# Side-chain choices in an antibody against a Priestia SCP2 domain

A histidine projecting from a helix was the landmark of this site on the target, an SCP2 domain-containing protein from Priestia. Lysines flanked it, and nearby lay strands rich in hydrophobic side chains, bordered by loops. The binder was an antibody Fv. Every structure and effect on binding described here came from computation rather than experiment.

Target sequence: MKLKTLVHSFMKRLTKSAHLLPLMGEEYFVISLQDETDSYSLLISKGEQIVVSGLVQQANVRIQGDNKSYYDLLLSLEALQKLSKQHQVVIEGSFADVLKAEMLIKLATKEQKGKVVQLAS

Starting design: VH: EVQLVQSGAEVKKPGASVKVSCKASGYDFEDDPFHWVRQAPGQGLEWIGGIIIYLDQTFYRRKFQGRVTMTADTSTSTVYMELSSLRSEDTAVYYCARSDASPTYAAYWGQGTLVTVSS VL: DVQVTQSPSSLSASVGDRVTITCRSSESALNKYGINFLSWYLHKPGKAPQLLIYEGSKRASGVPDRFSGSGSGTDFTLTISSLQPEDFATYYCQQFKSRTITFGQGTKVEIK

A model of the two together, with the target as the first chain:
């Protein structure tokens, strides 16, 4: 599954996750993702969620990993910190920003988890 | 190779509606945002609105809010724009356009559809 | 509402000339993360518009090196380093802000 499709699936779940509004502000929180061939940056705020191509130098969190790691991460099969400890991804960002990114990914996927499984059947 | 093929020219009377189709080819139909832009005779480009299919979201310029509806049919890879309560100033060439990921610009454009509103 | 103004409204030039078109916005296109949501398009009568530059300075796929974008915030410039016969067209800048796309009024580049 292409990184672009995984990113869009996550962003769709995020936009429908009203329980995550307390984690979102008026300013963008920026997560940059890179795999073997592609990179995307996710600009996340209370009012809008935008995907742009490429990396953002002043991103709050930058993640580098292979496509398999993003499949596991963005479909909530593995936690971000577990993938990092297993050296499947490299993460750059402050502790607070990395924690926030993990919560957004985990909790958005948690709300959508049953629906993703049903699509696979 | 990304191609956008729009429906043919239309002639409408004031007060009617028009629905323009835009069939997309290439990969990732649901992944890319689409925009609709028009150009009236002697005028510049005017953005009408956009649709982000994977988010189930539409965005309309305030001027068109209430008169425009944008939809997508994933089974046919086709996006639609419907404009109601037509007036003579709605006479224009209507373009669909597709970005390559971000809704912030439009990378690929259809051939345009002339809509003429005359009494 | 964002207002986007291009300068000049038209110009006459010869093949080989360096052409400069400016775009000014009433609201900054630069976000705090270093991304300028400003793009440039070429439009010829009877043809679809063509993307030239996005995010201020990034050249779209297949666009020749003679096209370059520069600037940041509220002031942007499209430069054509050596005008070619196919470059006689109308050029538009475009800003994205707050879920809205706004085009400039256009700049017509005509053969002298």
């Amino acid at each position: 599954m292409k990184l672009k499709t995984l990113v869009h699936s996550f962003m769709k779940r995020l936009t429908k996750s009203a329980h995550l509004l307390p984690l979102m502000g008026e300013e963008y929180f920026v997560i940059s993702l890179q795999d073997e061939t592609d990179s995307y940056s996710l600009l996340i705020s209370k009012g809008e969620q935008i995907v742009v191509s490429g990396l953002v130098q002043q991103a709050n969190v930058r993640i580098q990993g292979d496509n398999k790691s993003y499949y596991d991460l963005l479909l909530s099969l593995e936690a971000l910190q577990k993938l990092s400890k297993q050296h499947q991804v490299v993460i750059e960002g402050s502790f607070a920003d990395v924690l926030k990114a993990e919560m957004l990914i985990k909790l958005a996927t948690k709300e959508q988890k049953g629906k993703v499984v049903q699509l696979a059947s | 190779e990304v191609q956008l093929v729009q429906s043919g020219a239309e002639v409408k009377k004031p007060g009617a509606s028009v629905k323009v189709s835009c069939k997309a080819s290439g990969y990732d139909f649901e992944d890319d945002p689409f925009h609709w832009v028009r150009q009236a005779p002697g005028q510049g480009l005017e953005w009408i609105g956009g649709i982000i299919i994977y988010l189930d979201q539409t965005f309309y310029r305030r001027k068109f809010q209430g008169r425009v509806t944008m939809t997508a049919d994933t089974s046919t890879s086709t996006v639609y724009m419907e404009l109601s309560s037509l007036r003579s100033e709605d006479t224009a060439v209507y373009y669909c356009a597709r970005s390559d990921a971000s809704p912030t610009y439009a990378a690929y454009w259809g051939q345009g559809t002339l809509v003429t509103v005359s009494s | 509402d964002v207002q986007v103004t291009q300068s000049p409204s038209s110009l006459s030039a010869s093949v080989g000339d360096r052409v400069t078109i400016t775009c000014r916005s009433s609201e900054s296109a630069l976000n705090k993360y270093g991304i300028n949501f400003l793009s440039w398009y070429l439009h010829k009568p009877g043809k679809a518009p063509q993307l030239l530059i996005y995010e201020g300075s990034k050249r779209a796929s297949g666009v020749p090196d003679r096209f370059s974008g520069s600037g940041s915030g509220t002031d942007f410039t499209l430069t054509i380093s050596s005008l070619q016969p196919e470059d006689f067209a109308t050029y538009y800048c475009q800003q994205f802000k707050s879920r809205t796309i706004t085009f400039g009024q256009g700049t017509k580049v005509e053969i002298k």

The prefixes H: and L: mark the antibody's heavy and light chains, each numbered sequentially; unprefixed residues belong to the target. Each round made one change to the incumbent, the best design so far.

## Round 1: L:S98K

Lysine replaced a CDR-L3 serine that only grazed E48. The variant ranked about level with the starting design, which remained the incumbent. Despite its complementary charge, the lysine also made only marginal contact with E48.

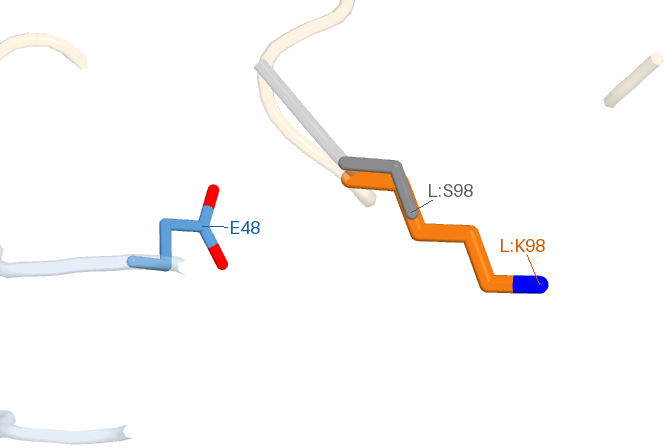
L:S98K beside E48, with the old side chain gray, the new one orange and target residues blue. Dashes in these pictures mark polar contacts in a single prediction; the text follows the consensus of the predictions, so the two can differ.

## Round 2: L:F37L

In CDR-L1, L:F37 rested against L43 and V52. With leucine there, the design ranked far worse and was dropped. No reliable binding pose emerged, so the new contacts were unknown. The broad aromatic ring may have been needed to span the two hydrophobic strand residues.

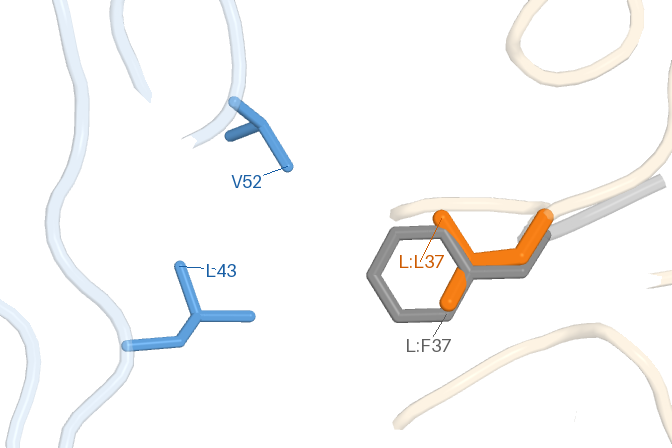
L:F37L with target residues L43 and V52.

## Round 3: L:Y33A

Alanine replaced a CDR-L1 tyrosine that touched Y28, V30 and Q58 and hydrogen-bonded to the Y28 backbone. Predicted affinity was far higher, and this variant became the incumbent. Alanine traded those contacts for one with L43. A small side chain probably let the loop settle more comfortably against the strands.

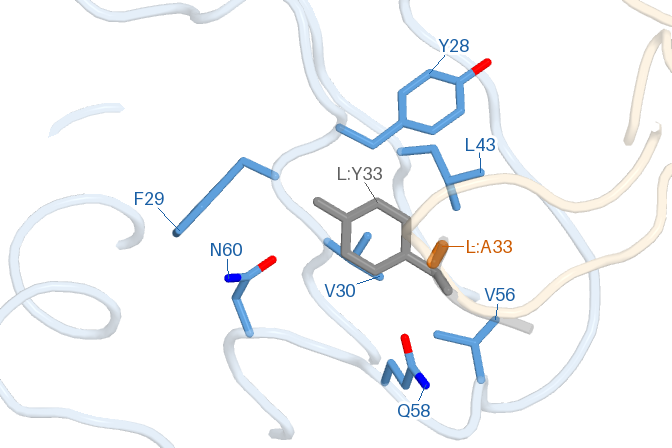
L:Y33A among Y28, V30, L43 and Q58.

## Round 4: L:F96R

The CDR-L3 phenylalanine lying against I50 became arginine. The change was predicted to be harmless, but brought no gain and was not kept. Arginine formed a salt bridge with E48, which plausibly offset the lost hydrophobic contact.

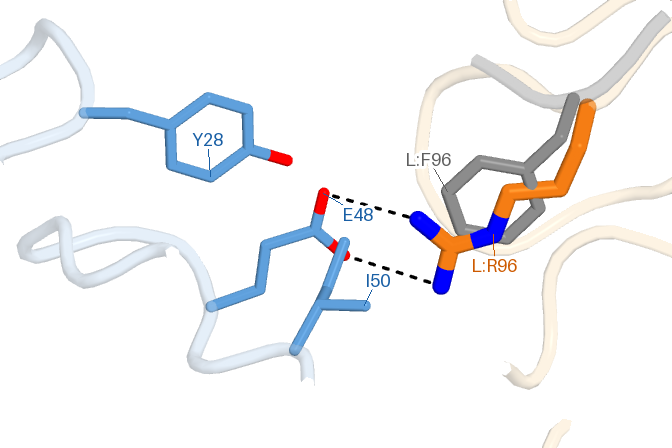
L:F96R near Y28, E48 and I50.

## Round 5: H:S102M

Methionine was tried in place of H:S102, a CDR-H3 residue touching V52. The design ranked far lower, and serine stayed. Methionine still met V52, but a backbone hydrogen bond between H:D31 and H8 disappeared. The longer side chain may have pushed the heavy chain out of position.

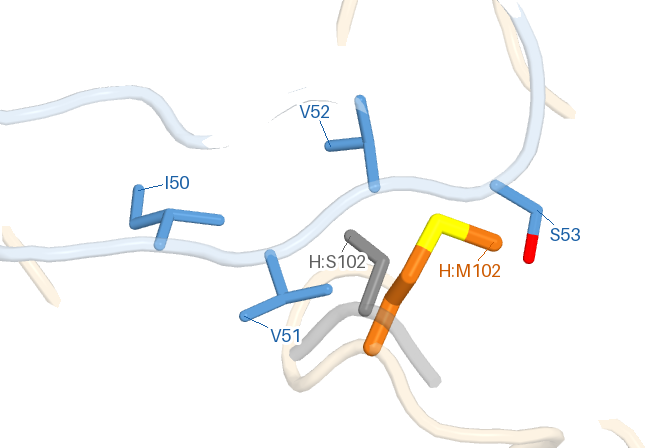
H:S102M beside the strand from I50 to S53.

## Round 6: L:A33F

Phenylalanine took the place of the CDR-L1 alanine contacting L43. Predicted affinity was much lower, so alanine was retained. The ring reached Y28, V30, V56 and Q58, while H:L55 gained contact with M11 and L:R99 a backbone hydrogen bond to E48. However, the ring missed L43, and L:N31 lost Y28. The added contacts apparently could not compensate for a poorly seated loop.

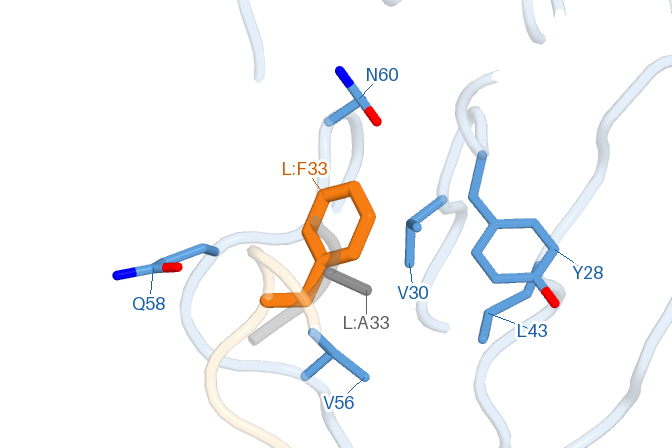
L:A33F among Y28, V30, L43, V56 and Q58.

## Round 7: L:N31W

L:N31, which leaned on Y28 from CDR-L1, was changed to tryptophan. This was predicted to be harmful and was set aside. Tryptophan found no stable partner, L:K32 lost E27, L:A33 lost L43, and a hydrogen bond from H:D31 to H8 vanished. Such scattered losses suggested that the bulky ring had disturbed the fit beyond its own loop.

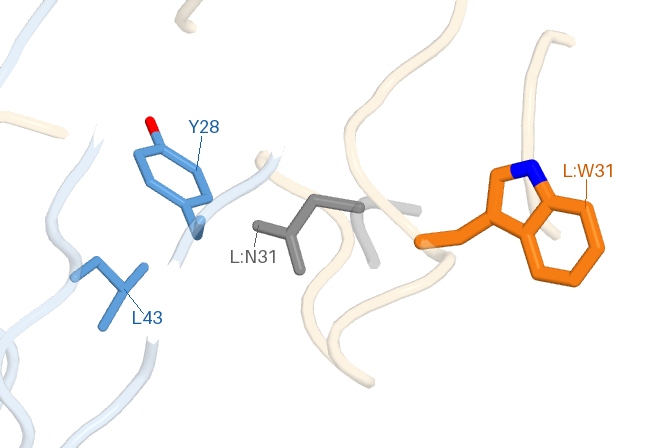
L:N31W with Y28 and L43.

## Round 8: L:A33Q

Glutamine, flexible and polar, replaced the alanine next to L43. The variant ranked worse, leaving the incumbent in place. Glutamine touched V30 instead of L43, consistent with longer side chains fitting poorly here whether aromatic or not.

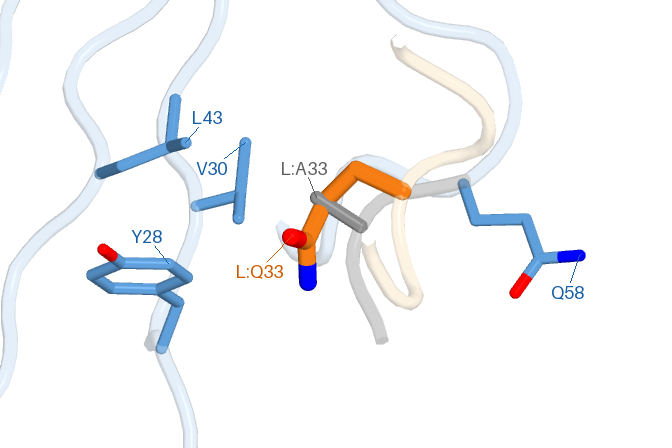
L:A33Q near Y28, V30, L43 and Q58.

## Round 9: H:A101V

In CDR-H3, valine replaced an alanine that merely brushed K4, Y40, V51 and S53. The design ranked far better and became the incumbent. Valine packed against Y40, V51 and V52, although the backbone hydrogen bond between H:D31 and H8 was lost. Its branched side chain likely filled spare room over the strands and buried hydrophobic surface.

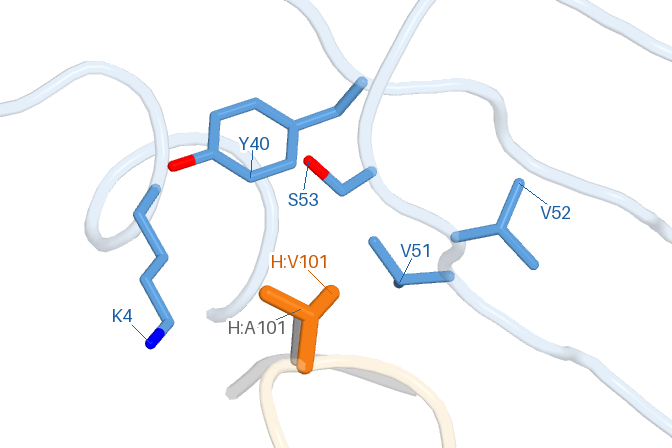
H:A101V among K4, Y40, V51, V52 and S53.

## Round 10: L:A33L

The alanine touching L43 was exchanged for leucine. The change was predicted to be very harmful and was discarded. Leucine kept L43 and added Y28 and V30, so losing L43 could not explain every result at this position. Size was the likelier cause, since tyrosine, phenylalanine, glutamine and leucine all ranked below alanine.

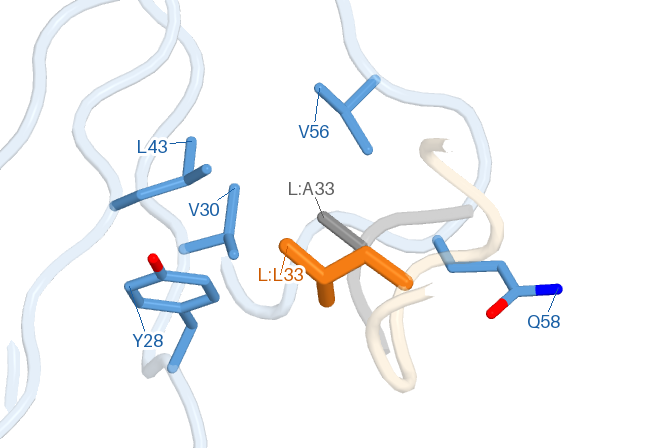
L:A33L beside Y28, V30 and L43.

## Round 11: L:R99F

Phenylalanine replaced the CDR-L3 arginine that lay against E48 and made a backbone hydrogen bond to it. Predicted affinity was far lower, and arginine stayed. The ring touched E48 and I50 without that bond, and L:F37 lost L43, though H:D31 regained its backbone bond to H8. A nonpolar ring probably suited this acidic loop less well than a positive side chain.

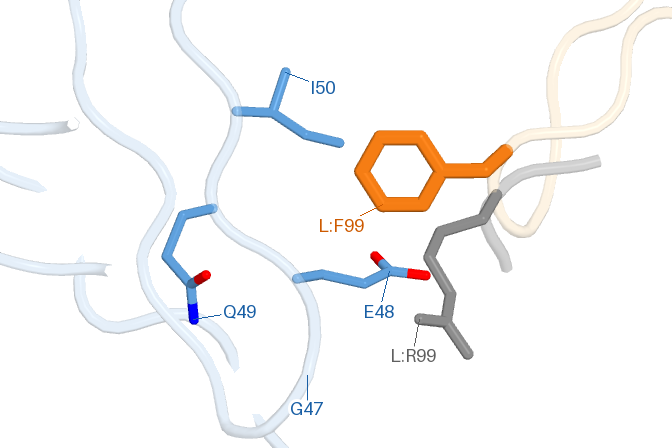
L:R99F alongside G47, E48, Q49 and I50.

## Round 12: L:S98K

The serine skimming E48 was changed to lysine, now in a design carrying L:Y33A and H:A101V. Predicted affinity was essentially unchanged, and the incumbent stood. Lysine again scarcely reached E48, suggesting that this position was peripheral.

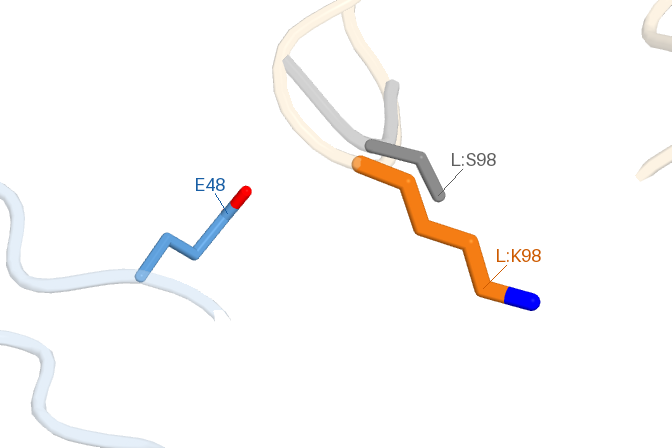
L:S98K next to E48.

## Round 13: H:Y54T

H:Y54 in CDR-H2 packed against the helical histidine, H8. With threonine in its place, the design ranked lower and was not kept. Threonine only grazed H8 and K12. Backbone hydrogen bonds appeared from H:D31 to H8 and from H:D100 to K4, but seemingly did not make up for the tyrosine's packing.

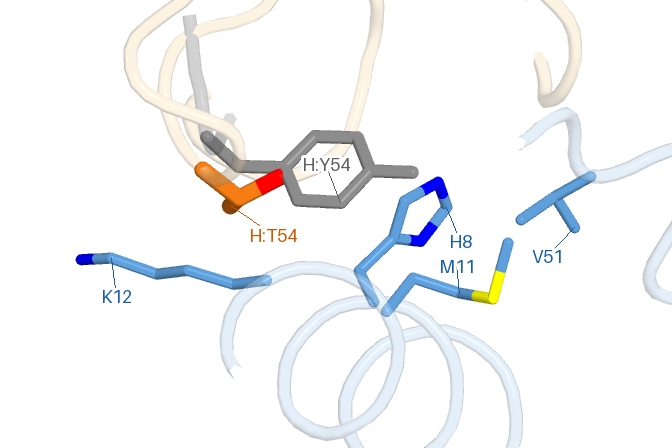
H:Y54T near H8, M11, K12 and V51.

## Round 14: L:K32N

Asparagine replaced the CDR-L1 lysine resting against E27. The change was predicted to be helpful and was carried forward. Asparagine kept the E27 contact, packed against Y28 and hydrogen-bonded to its backbone. The short amide appeared to match this target loop better than a long, charged side chain.

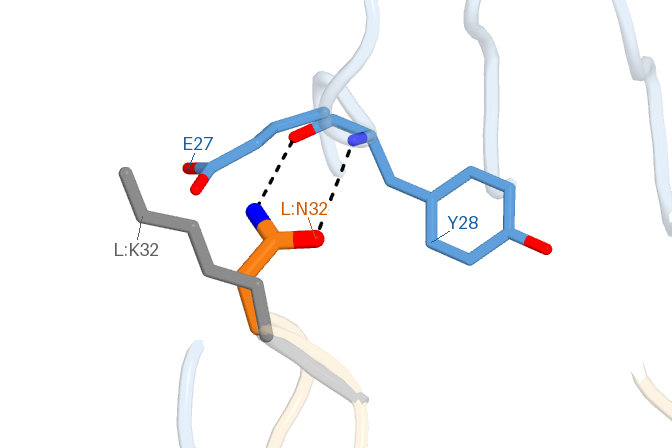
L:K32N with E27 and Y28.

## Round 15: H:S102I

The CDR-H3 serine contacting V52 became isoleucine. This variant ranked far worse than the incumbent and was dropped. Isoleucine touched V52 and S53, but neighbouring H:V101 left Y40 and V52 for K4, whose salt bridge switched from H:D32 to H:D100. As with methionine, extra bulk seemed to displace the heavy chain.

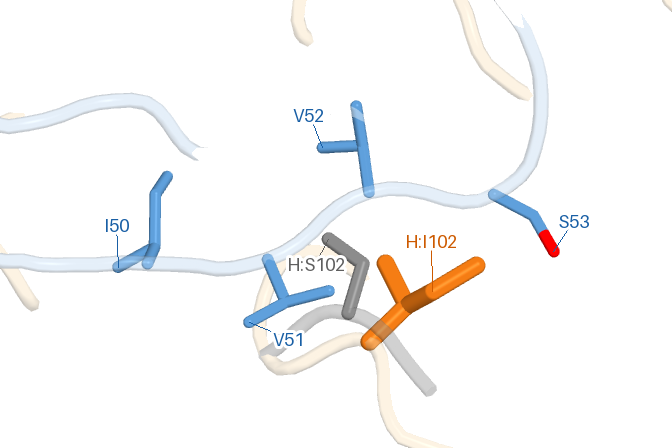
H:S102I beside I50, V51, V52 and S53.

## Round 16: L:F96Y

Tyrosine added a hydroxyl to the CDR-L3 ring lying on I50. The design ranked about the same, so phenylalanine was retained. Tyrosine kept I50 and both touched and hydrogen-bonded to E48, while L:A33 lost a contact it had acquired with V30. The gains and losses may have cancelled.

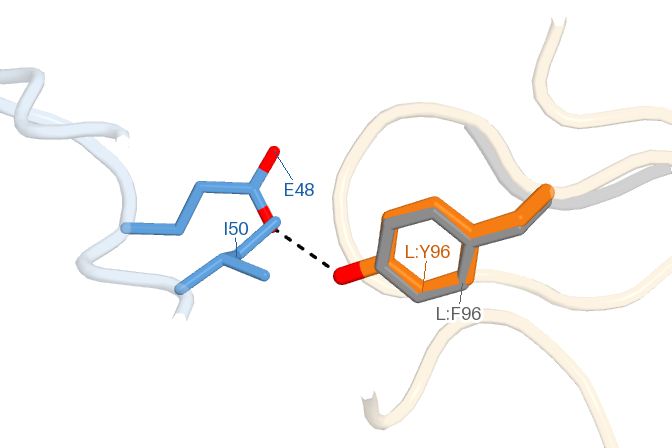
L:F96Y with E48 and I50.

## Round 17: H:D31L

In CDR-H1, leucine replaced an aspartate that touched H8. The change was predicted to be harmless but no better, and was not adopted. Leucine contacted K4 and H8, H:D28 gained packing and a salt bridge with K4, and H:Y54 reached K12, while L:A33 lost V30. The contacts did not explain why these additions brought no benefit.

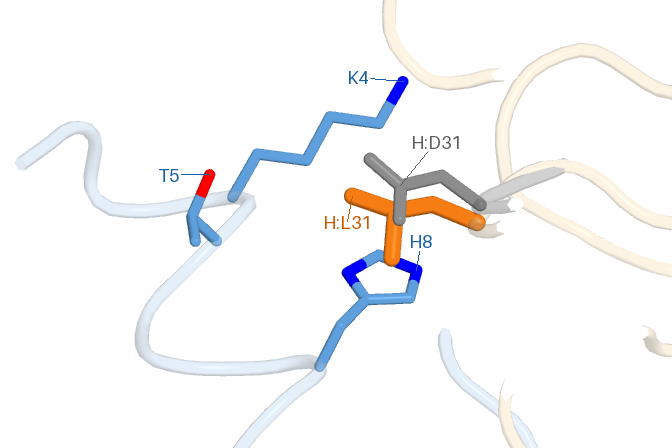
H:D31L near K4, T5 and H8.

## The best-ranked design

The final incumbent combined L:Y33A, H:A101V and L:K32N. It ranked far higher than the starting design, and its interface was predicted with confidence.

Final design: VH: EVQLVQSGAEVKKPGASVKVSCKASGYDFEDDPFHWVRQAPGQGLEWIGGIIIYLDQTFYRRKFQGRVTMTADTSTSTVYMELSSLRSEDTAVYYCARSDVSPTYAAYWGQGTLVTVSS VL: DVQVTQSPSSLSASVGDRVTITCRSSESALNNAGINFLSWYLHKPGKAPQLLIYEGSKRASGVPDRFSGSGSGTDFTLTISSLQPEDFATYYCQQFKSRTITFGQGTKVEIK

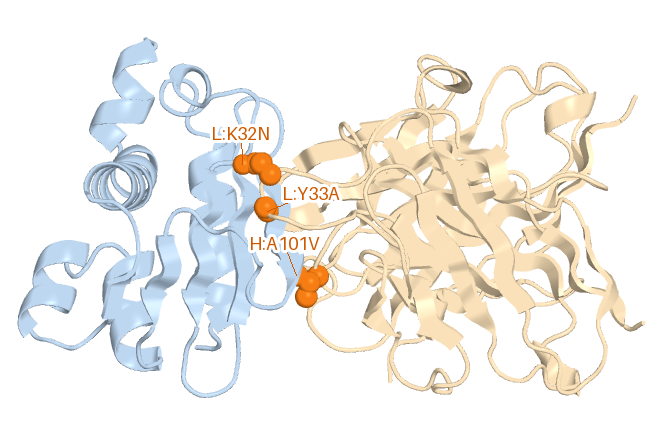
The whole final complex, with the target pale blue, the binder pale orange and side chains that differ from the start as orange spheres.

## What this target wants from a binder

Over the strands, the predictions favored hydrophobic side chains sized to the available room: valine at H:101 against Y40, V51 and V52, and phenylalanine at L:37 across L43 and V52. H:P103 on I50 and L:I35 on V56 extended this patch but were never varied.

At the target's loops, they favored polar residues: asparagines at L:31 and L:32 around Y28, and arginine at L:99 beside G47 and E48. On the helix, tyrosine at H:54 was preferred against H8. Nearby, and untested, H:L55 covered K12 and T15, while H:D32 and H:D56 formed salt bridges with K4 and K16, respectively.

Positions L:96, L:98 and H:31 tolerated the changes tried. The predictions argued against removing the rings at L:37 and H:54, placing aromatics at L:31 or L:99, and adding bulk at L:33 or H:102. At those last two positions, alanine and serine outranked every larger residue tried, even those that touched more of the target.